# Tuning a nanobody against a DUF4325 protein

The target was a DUF4325 domain-containing protein from Gammaproteobacteria. Its binding site consisted mainly of helices and a neighbouring strand, with a mix of hydrophobic and polar side chains.

Target sequence: MLKIKAFDLVGKNAISMQSGTKLNDAISTALLKGEVVEIDFSGVSLYASPFFNASVGILLKDISIDDLLERMKIINCNDIGISLLNTVIQNAISYYSGQNNITDTLNKHEG

Starting nanobody: QVQLVESGGGLVQPGGSLRLSCAASGITISTALVGWYRQAPGKQRELVARSYSDDYTKYADSVKGRFTISRDNDKSTVYLQMNSLKPEDTAVYYCNILRWSSSSDPVYSSWGQGTQVTVSS

The predicted pose of the binder on its target:
Amino acid sequence: MLKIKAFDLVGKNAISMQSGTKLNDAISTALLKGEVVEIDFSGVSLYASPFFNASVGILLKDISIDDLLERMKIINCNDIGISLLNTVIQNAISYYSGQNNITDTLNKHEG
Amino acid sequence: QVQLVESGGGLVQPGGSLRLSCAASGITISTALVGWYRQAPGKQRELVARSYSDDYTKYADSVKGRFTISRDNDKSTVYLQMNSLKPEDTAVYYCNILRWSSSSDPVYSSWGQGTQVTVSS
């Protein structure tokens, strides 16, 4: 299991695409290989959708939602951050639903 | 805190229809993945239908064209319309809600207690 401290990568403000890319660079290879990744948001106080779009939403291009649900753990993220994360993921699923990657995801999920 | 209550199950003849409901409390379903699973005696629980968004759903091959999942986000309710029921559809049906949370679990997963569907003559 890979453990990442988001604060060490992005500081207290997880609000920009640039900070989102830093987190994505740290987690994407492990997630693609099938490893479990734990992302600890201790110390992060501000969140915005561009951060989550660039860090996590883009993963749904190459990783199935069912695999991502199984592999990505989020700890110490406040209620605002978690709400934004789930919204970003829902929008990313809708955006990528017409692509072959989303089809592969559904075929792997228990049915 | 989070509670899911399934209803609408019962005994029905082959070819009949049922509509299952899942009332959710303590959670917002508009940003969650919602689904229906079923478990027949002696079998493993299987995914029947999942709504990933308002515009994107997936069905098990055995129920495609017969079952329709839907949701009413304002009422926090998930539905499963089951048509052309077969004896093979006999099972306990469970609704499920998935989303990320700040807990140690990678995904918050909540299950109802289930509702029995029996299809027999």
């Amino acid at each position: 299991m890979l453990k990442i401290k988001a604060f060490d990568l992005v500081g207290k403000n997880a609000i920009s695409m640039q900070s989102g890319t830093k987190l994505n660079d740290a987690i994407s290879t492990a997630l693609l290989k099938g490893e479990v990744v734990e992302i600890d948001f201790s110390g992060v106080s501000l969140y915005a959708s561009p951060f989550f779009n660039a860090s996590v939403g883009i993963l749904l291009k190459d990783i199935s939602i069912d695999d991502l649900l199984e592999r990505m753990k989020i700890i110490n993220c406040n209620d605002i951050g978690i709400s934004l994360l789930n919204t970003v993921i829902q929008n990313a699923i809708s955006y990528y639903s017409g692509q072959n990657n989303i089809t592969d995801t559904l075929n792997k999920h228990e049915g | 805190q989070v509670q899911l209550v399934e209803s609408g199950g019962g005994l029905v003849q082959p070819g009949g229809s049922l509509r299952l409901s899942c009332a959710a409390s303590g959670i917002t379903i508009s940003t969650a993945l919602v689904g229906w699973y079923r478990q027949a005696p002696g079998k493993q629980r299987e995914l029947v239908a999942r709504s990933y968004s308002d515009d994107y759903t997936k069905y098990a091959d055995s129920v495609k064209g017969r079952f329709t999942i839907s949701r009413d986000n304002d009422k926090s309710t998930v539905y499963l319309q089951m048509n052309s029921l077969k004896p093979e559809d006999t099972a306990v049906y469970y609704c499920n809600i998935l989303r990320w949370s700040s807990s140690s679990d990678p995904v918050y997963s909540s299950w109802g207690q289930g509702t029995q569907v029996t299809v027999s003559s």

Nothing was measured in the laboratory: all structures and effects on binding were computed predictions. Each mutant was built on and compared with the template, the best design up to that point. Residues are numbered sequentially along each chain, with no antibody scheme. All mutations were in the nanobody, whose binding loops are CDR1, CDR2 and CDR3.

## 1. Tyr52Leu and Trp100Leu

The mutant carrying Tyr52Leu and Trp100Leu ranked far lower than the starting template. In CDR2, Tyr52 had rested against target Ile65 and Ile93. In CDR3, Trp100 had nestled among target Ile65, Leu68, Leu69, Met72, Ile74, Leu85 and Ile89, hydrogen bonding to the Met72 backbone. The mutant could not be placed reliably. Leucine is smaller and has no side-chain hydrogen-bond donor, so it may have fallen short at either position.

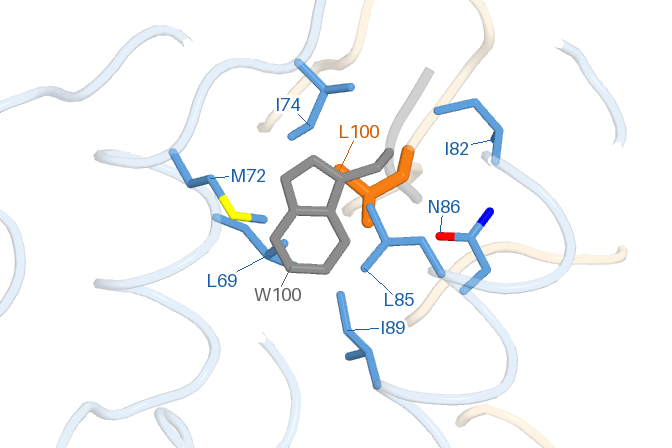
Trp100Leu, with the old side chain gray, the new one orange and target residues, including Met72, Ile74 and Ile89, blue. Here and below, any dashes link polar atoms that lie close in one sampled model; the text follows the consensus of the predictions, so the two can differ.

## 2. Leu33Ile and Leu98Ala

Together, Leu33Ile and Leu98Ala were predicted to boost binding, and both entered the template. In CDR1, Leu33 had only grazed target Ile65, whereas isoleucine, which branches closer to the backbone, settled against it. Position 98 kept its faint contact with target Leu69, and binder Thr31 lost touch with target Thr87. A closer hydrophobic fit may have helped, though neither mutation was tested alone.

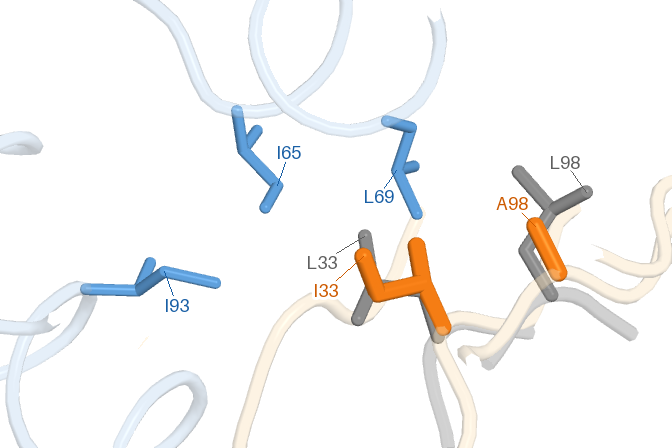
Leu33Ile and Leu98Ala beside target Ile65, Leu69 and Ile93.

## 3. Ser53Leu, Trp100Ile and Val107Met

Combining Ser53Leu, Trp100Ile and Val107Met gave a much poorer predicted binder. In a shifted pose, Ile100 reached only part of tryptophan's hydrophobic pocket and could not bond to the backbone of target Met72, a plausible cost. Leu53 traded a hydrogen bond to target Ser94 for contacts with target Thr87 and Gln90. Position 107 had no consistent partner before or after.

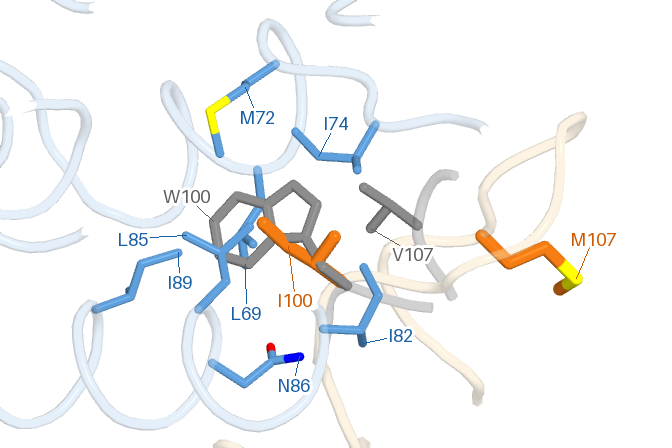
Trp100Ile and Val107Met with target Leu69, Met72, Ile74 and Leu85.

## 4. Ala98Asn, Ser101Pro and Val107Ser

With Ala98Asn, Ser101Pro and Val107Ser, the mutant ranked about level with the template, which was retained. Asn98 leaned more firmly on target Leu69, Pro101 skimmed target Ile74 and Ile82 as serine had, and Ser107 stayed disengaged. Binder Tyr52 also gained contact with target Asp66, but the added contacts brought no net benefit.

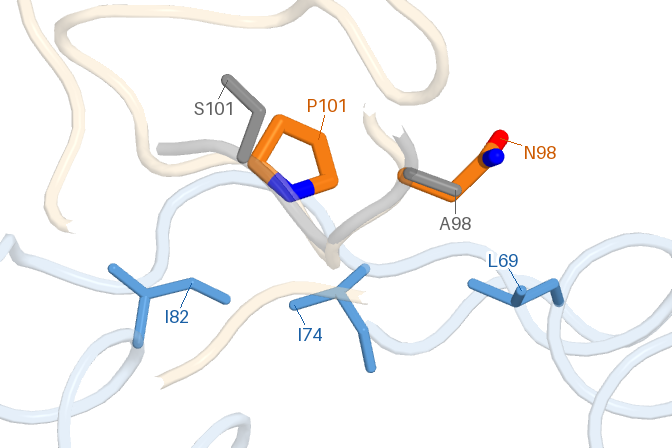
Ser101Pro and Ala98Asn near target Leu69, Ile74 and Ile82.

## 5. Asp54Asn and Asp55Gly

The CDR2 pair Asp54Asn and Asp55Gly ranked higher and was carried forward. Asp54 had lacked a stable partner, but Asn54 hydrogen bonded to target Asn91, Ser94 and the backbone of Gln90. An amide can donate hydrogen bonds where a carboxylate cannot, which probably suited this polar patch. Gly55 gave up a marginal contact with target Ser94 and may have let the loop adjust. The pose shifted, bringing binder Thr31 and Ile33 onto target Gln90, while binder Ser53 lost its bond to target Ser94.

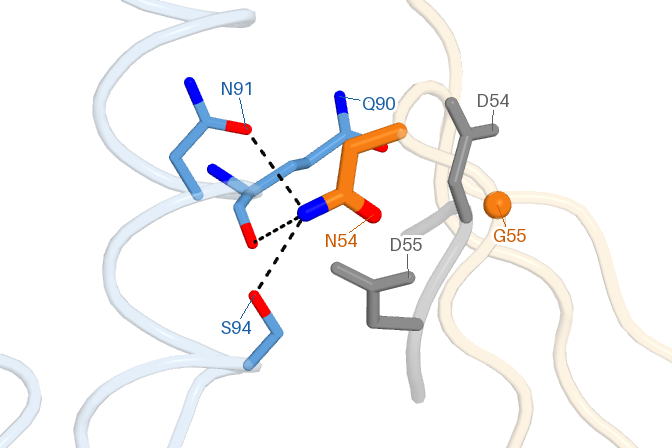
Asp54Asn and Asp55Gly with target Gln90, Asn91 and Ser94.

## 6. Arg99Thr and Trp100Gln

Arg99Thr with Trp100Gln was predicted to diminish binding sharply. No dependable pose emerged. Arg99 had merely brushed target Asn86, while Trp100 had filled the pocket, making the latter's loss the likelier cause. Glutamine can donate a hydrogen bond, but lacks tryptophan's broad nonpolar face.

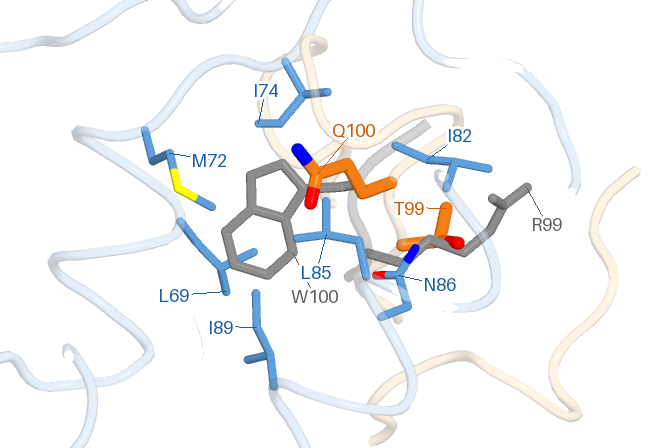
Trp100Gln and Arg99Thr laid onto the template's pose, near target Met72, Ile74 and Asn86.

## 7. Tyr52Lys and Asn54Leu

Introducing Tyr52Lys and Asn54Leu produced a mutant that ranked far lower. The Tyr52 ring had lain against target Gln90 and Ile93, close to the hydrogen bonds made by binder Asn54. The new pose was uncertain, but flexible, charged lysine is an unlikely substitute for a ring, and leucine's side chain cannot hydrogen bond.

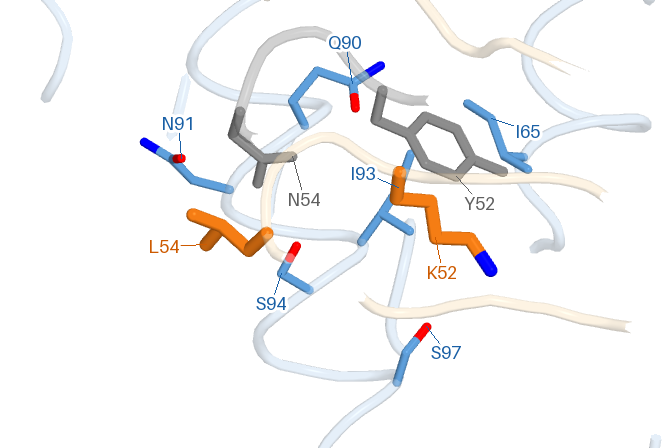
Tyr52Lys and Asn54Leu beside target Gln90, Asn91, Ile93 and Ser94.

## 8. Val34Met, Pro106Gly and Val107Ala

Val34Met, Pro106Gly and Val107Ala made a better predicted binder, which became the template. Position 34 stayed off the interface, Gly106 touched target Lys73 and Ile74 more lightly than proline had, and Ala107 kept the contact with target Leu69 that valine had by then regained. These contacts did not explain the gain, though removing a rigid proline may have let CDR3 relax.

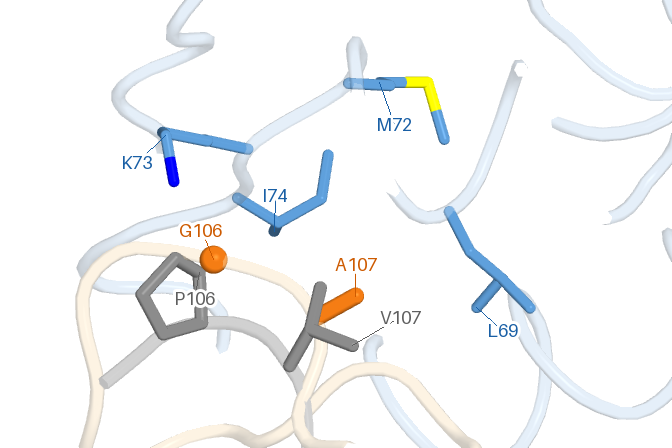
Pro106Gly and Val107Ala near target Leu69, Lys73 and Ile74.

## 9. Arg99Leu and Tyr108Ile

The mutant with Arg99Leu and Tyr108Ile ranked higher, and both mutations were kept. Leu99, like arginine, made only glancing contact with target Leu69 and Asn86, and position 108 had no lasting partner in either form. Any benefit was presumably indirect, perhaps through loop shape or charge.

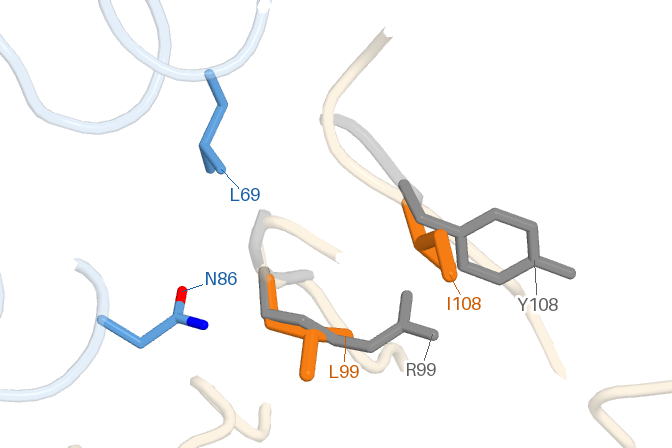
Arg99Leu and Tyr108Ile with target Leu69 and Asn86.

## 10. Asn54Asp and Trp100Asn

Pairing Asn54Asp with Trp100Asn was predicted to diminish binding greatly. The mutant had no well-defined position on the target. Aspartate removed the amide that had bonded to target Gln90, Asn91 and Ser94, while the small, polar Asn100 seemed ill suited to a large hydrophobic pocket. Either could have contributed.

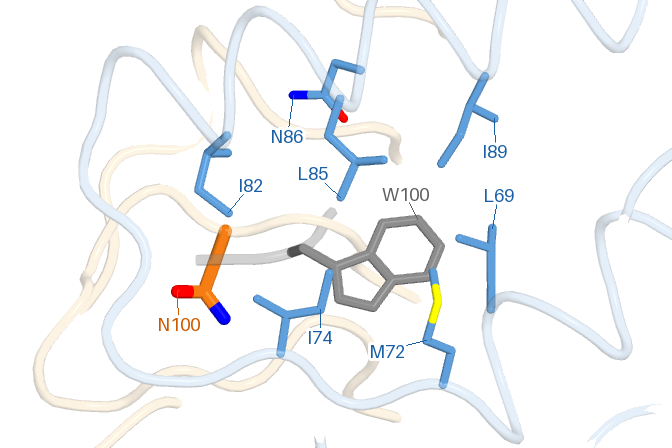
Trp100Asn with target Leu69, Met72, Leu85 and Ile89.

## 11. Ile33Leu and Trp100Ser

Ile33Leu plus Trp100Ser yielded a far poorer predicted binder. Leu33 preserved the contacts with target Ile65 and Gln90, but Ser100 only skimmed target Ile82 and Asn86, pointing to the vacated pocket as the main problem. The nanobody shifted, and its Asn54 lost bonds to target Gln90 and Asn91. New bonds, including one from binder Tyr37 to target Asp66, did not compensate.

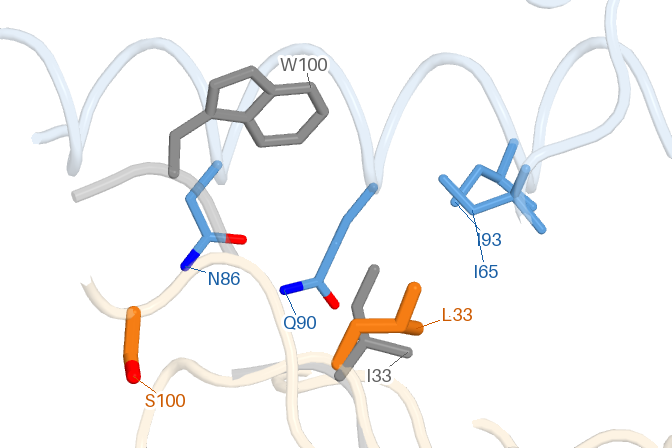
Trp100Ser and Ile33Leu near target Ile65, Asn86 and Gln90, with the template laid onto the mutant's pose.

## 12. Tyr52Gly and Ser101Tyr

After Tyr52Gly and Ser101Tyr, the design ranked much lower. Without a side chain, position 52 lost target Ile93 and scarcely reached Gln90, while Tyr101 engaged target Ile82 no more than serine had. Binder Asn54 also lost its bonds to target Gln90 and Ser94, suggesting that the Tyr52 ring had helped position CDR2.

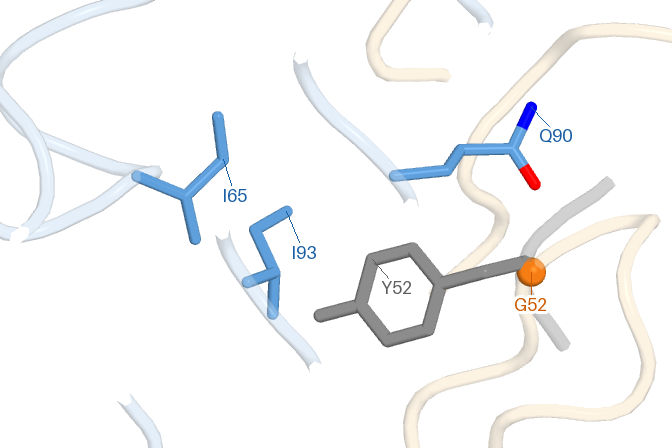
Tyr52Gly beside target Ile65, Gln90 and Ile93.

## 13. Ser101Thr, Ser103Gly and Ser109Thr

Ser101Thr, Ser103Gly and Ser109Thr left predicted binding essentially unchanged and were not adopted. Position 101 still grazed target Ile82, and positions 103 and 109 remained without regular partners. Modest changes at the fringe of the interface appeared to be tolerated.

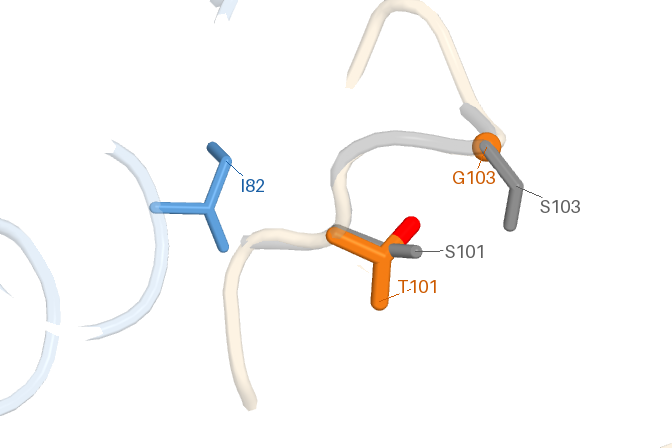
Ser101Thr and Ser103Gly with target Ile82.

## 14. Ala32Asn, Arg50His and Tyr56Asn

The combination of Ala32Asn, Arg50His and Tyr56Asn ranked far below the template. Arg50 had formed a salt bridge with target Asp66, which the shorter, mostly neutral histidine hardly reached in the altered pose. Tyr56 had stretched along target Ile93, Ser94 and Ser97, hydrogen bonding to the last, whereas Asn56 offered only a bond to Ser94. Position 32 stayed marginal, so the lost charge pair and ring were the likelier causes.

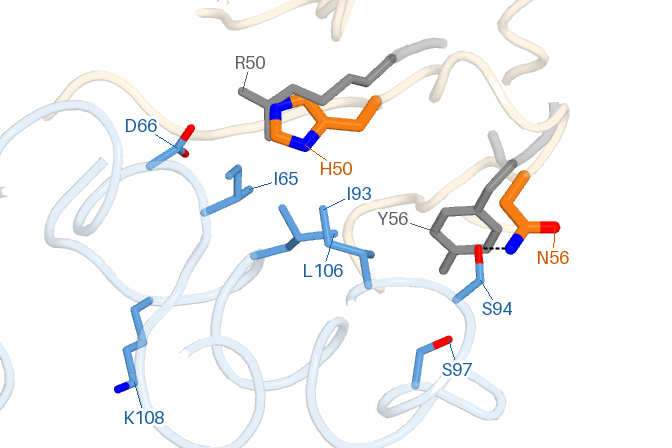
Tyr56Asn and Arg50His with target Asp66, Ile93, Ser94 and Ser97.

## 15. Tyr56Leu, Ser102Tyr and Ala107Lys

A mutant bearing Tyr56Leu, Ser102Tyr and Ala107Lys was a much poorer predicted binder. Leu56 retained contact only with target Ser94. Tyr102 kept serine's target partners, Asp79 and Ile82, and added Asn78, while Lys107 still met target Leu69. The pose moved, however, and binder Asp105 parted from target Ile75. The losses apparently outweighed anything gained at position 102.

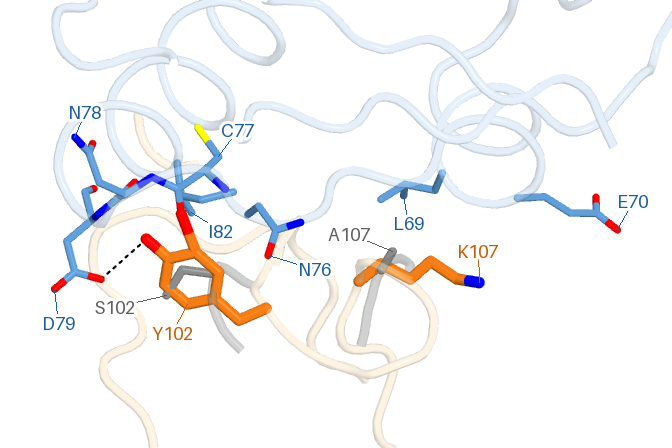
Ser102Tyr and Ala107Lys near target Leu69, Asn78, Asp79 and Ile82.

## 16. Tyr56Ser and Ser104Met

Tyr56Ser and Ser104Met were together predicted to diminish binding. Ser56 hydrogen bonded to target Ser94 but could not span the helix from Ile93 to Ser97, and binder Asn54 lost its bond to target Gln90. Met104, like serine, only brushed target Ile74. The result again suggested that this helical surface favored a broad ring at position 56.

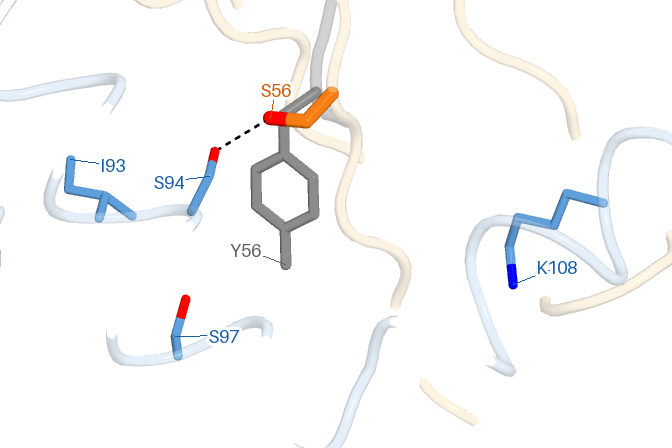
Tyr56Ser beside target Ile93, Ser94 and Ser97.

## 17. Ala32Leu, Ser53Arg and Leu99Asn

With Ala32Leu, Ser53Arg and Leu99Asn, the nanobody ranked far lower. Ser53 had hydrogen bonded to target Gln90 through both backbone and side chain, and arginine did neither. Its CDR2 neighbours Tyr52 and Asn54 also lost their hold on that residue, perhaps because the bulky side chain disturbed the loop. Leu32 remained peripheral, and Asn99 drew closer to target Asn86.

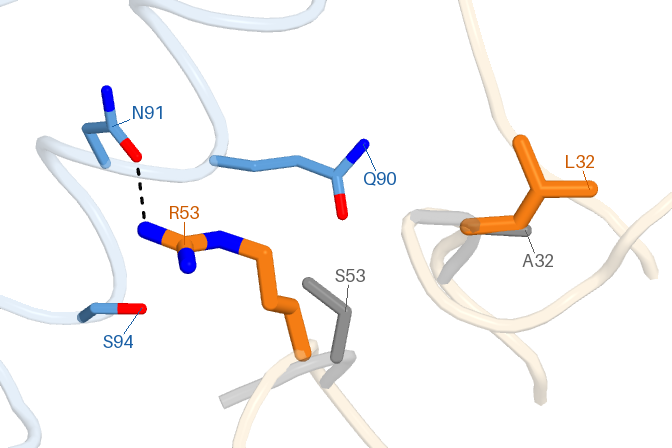
Ser53Arg and Ala32Leu near target Gln90, Asn91 and Ser94, with the template laid onto the mutant's pose.

## 18. Thr31His, Arg50Tyr and Asp105Trp

Thr31His, Arg50Tyr and Asp105Trp were predicted to diminish binding substantially. His31 added a hydrogen bond to target Ser83, and Trp105 newly reached target Met1, Glu38 and Lys73, with both positions keeping their backbone bonds. Tyr50, however, replaced the salt bridge to target Asp66 with a hydrogen bond. Losing that charge pair may have been decisive, although the larger side chains could have carried costs of their own.

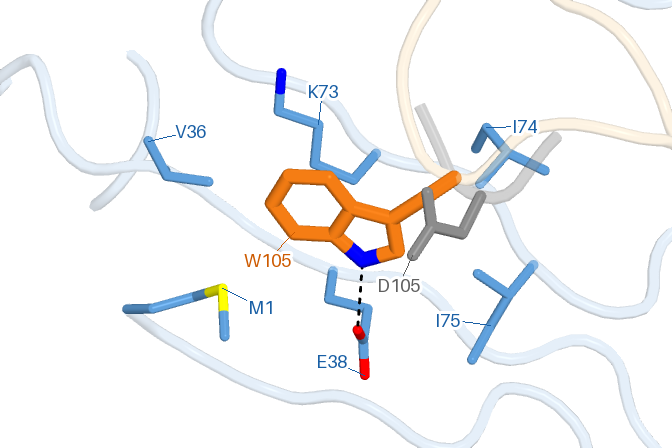
Asp105Trp with target Met1, Glu38, Lys73, Ile74 and Ile75.

## What the predictions favored

The best design was mutant 9, which ranked far higher than the starting nanobody and had a confidently predicted interface. It carried Leu33Ile, Val34Met, Asp54Asn, Asp55Gly, Leu98Ala, Arg99Leu, Pro106Gly, Val107Ala and Tyr108Ile.

Final nanobody: QVQLVESGGGLVQPGGSLRLSCAASGITISTAIMGWYRQAPGKQRELVARSYSNGYTKYADSVKGRFTISRDNDKSTVYLQMNSLKPEDTAVYYCNIALWSSSSDGAISSWGQGTQVTVSS

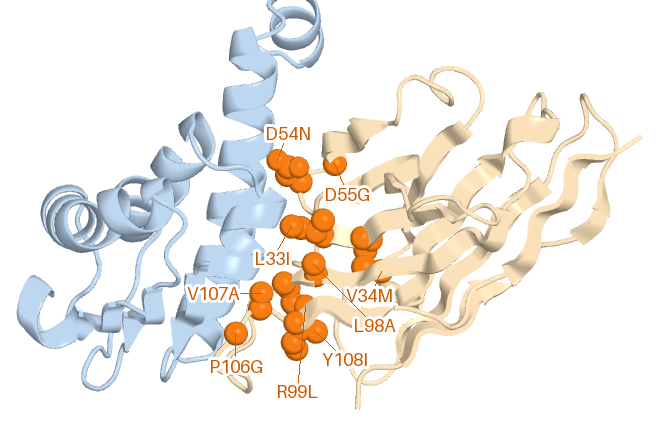
The final complex, with the target pale blue, the nanobody pale orange and side chains that differ from the start as orange spheres.

Because mutations always came in groups, preferences at single positions remained inferences. Most consistently, the predictions favored tryptophan at binder position 100, filling the hydrophobic pocket and bonding to the backbone of target Met72. Around it, binder Ser102 bonded to target Asp79, binder Asp105 paired backbones with target Ile74, and alanines at 98 and 107 sufficed against target Leu69.

In CDR2, the predictions favored aromatic rings at 52 and 56 along the helix bearing target Ile93, a small polar residue at 53 and an amide at 54 near target Gln90, and a positive charge at 50 opposite target Asp66. CDR1 added a backbone bond from Thr31 to target Gln90 and a hydrophobic Ile33 against target Ile65.

The changes to avoid, by these predictions, were shrinking Trp100, stripping the rings from Tyr52 or Tyr56, crowding Ser53, and giving up the Asn54 amide or the Arg50 charge. Extra contacts elsewhere never rescued a mutant that made one of them.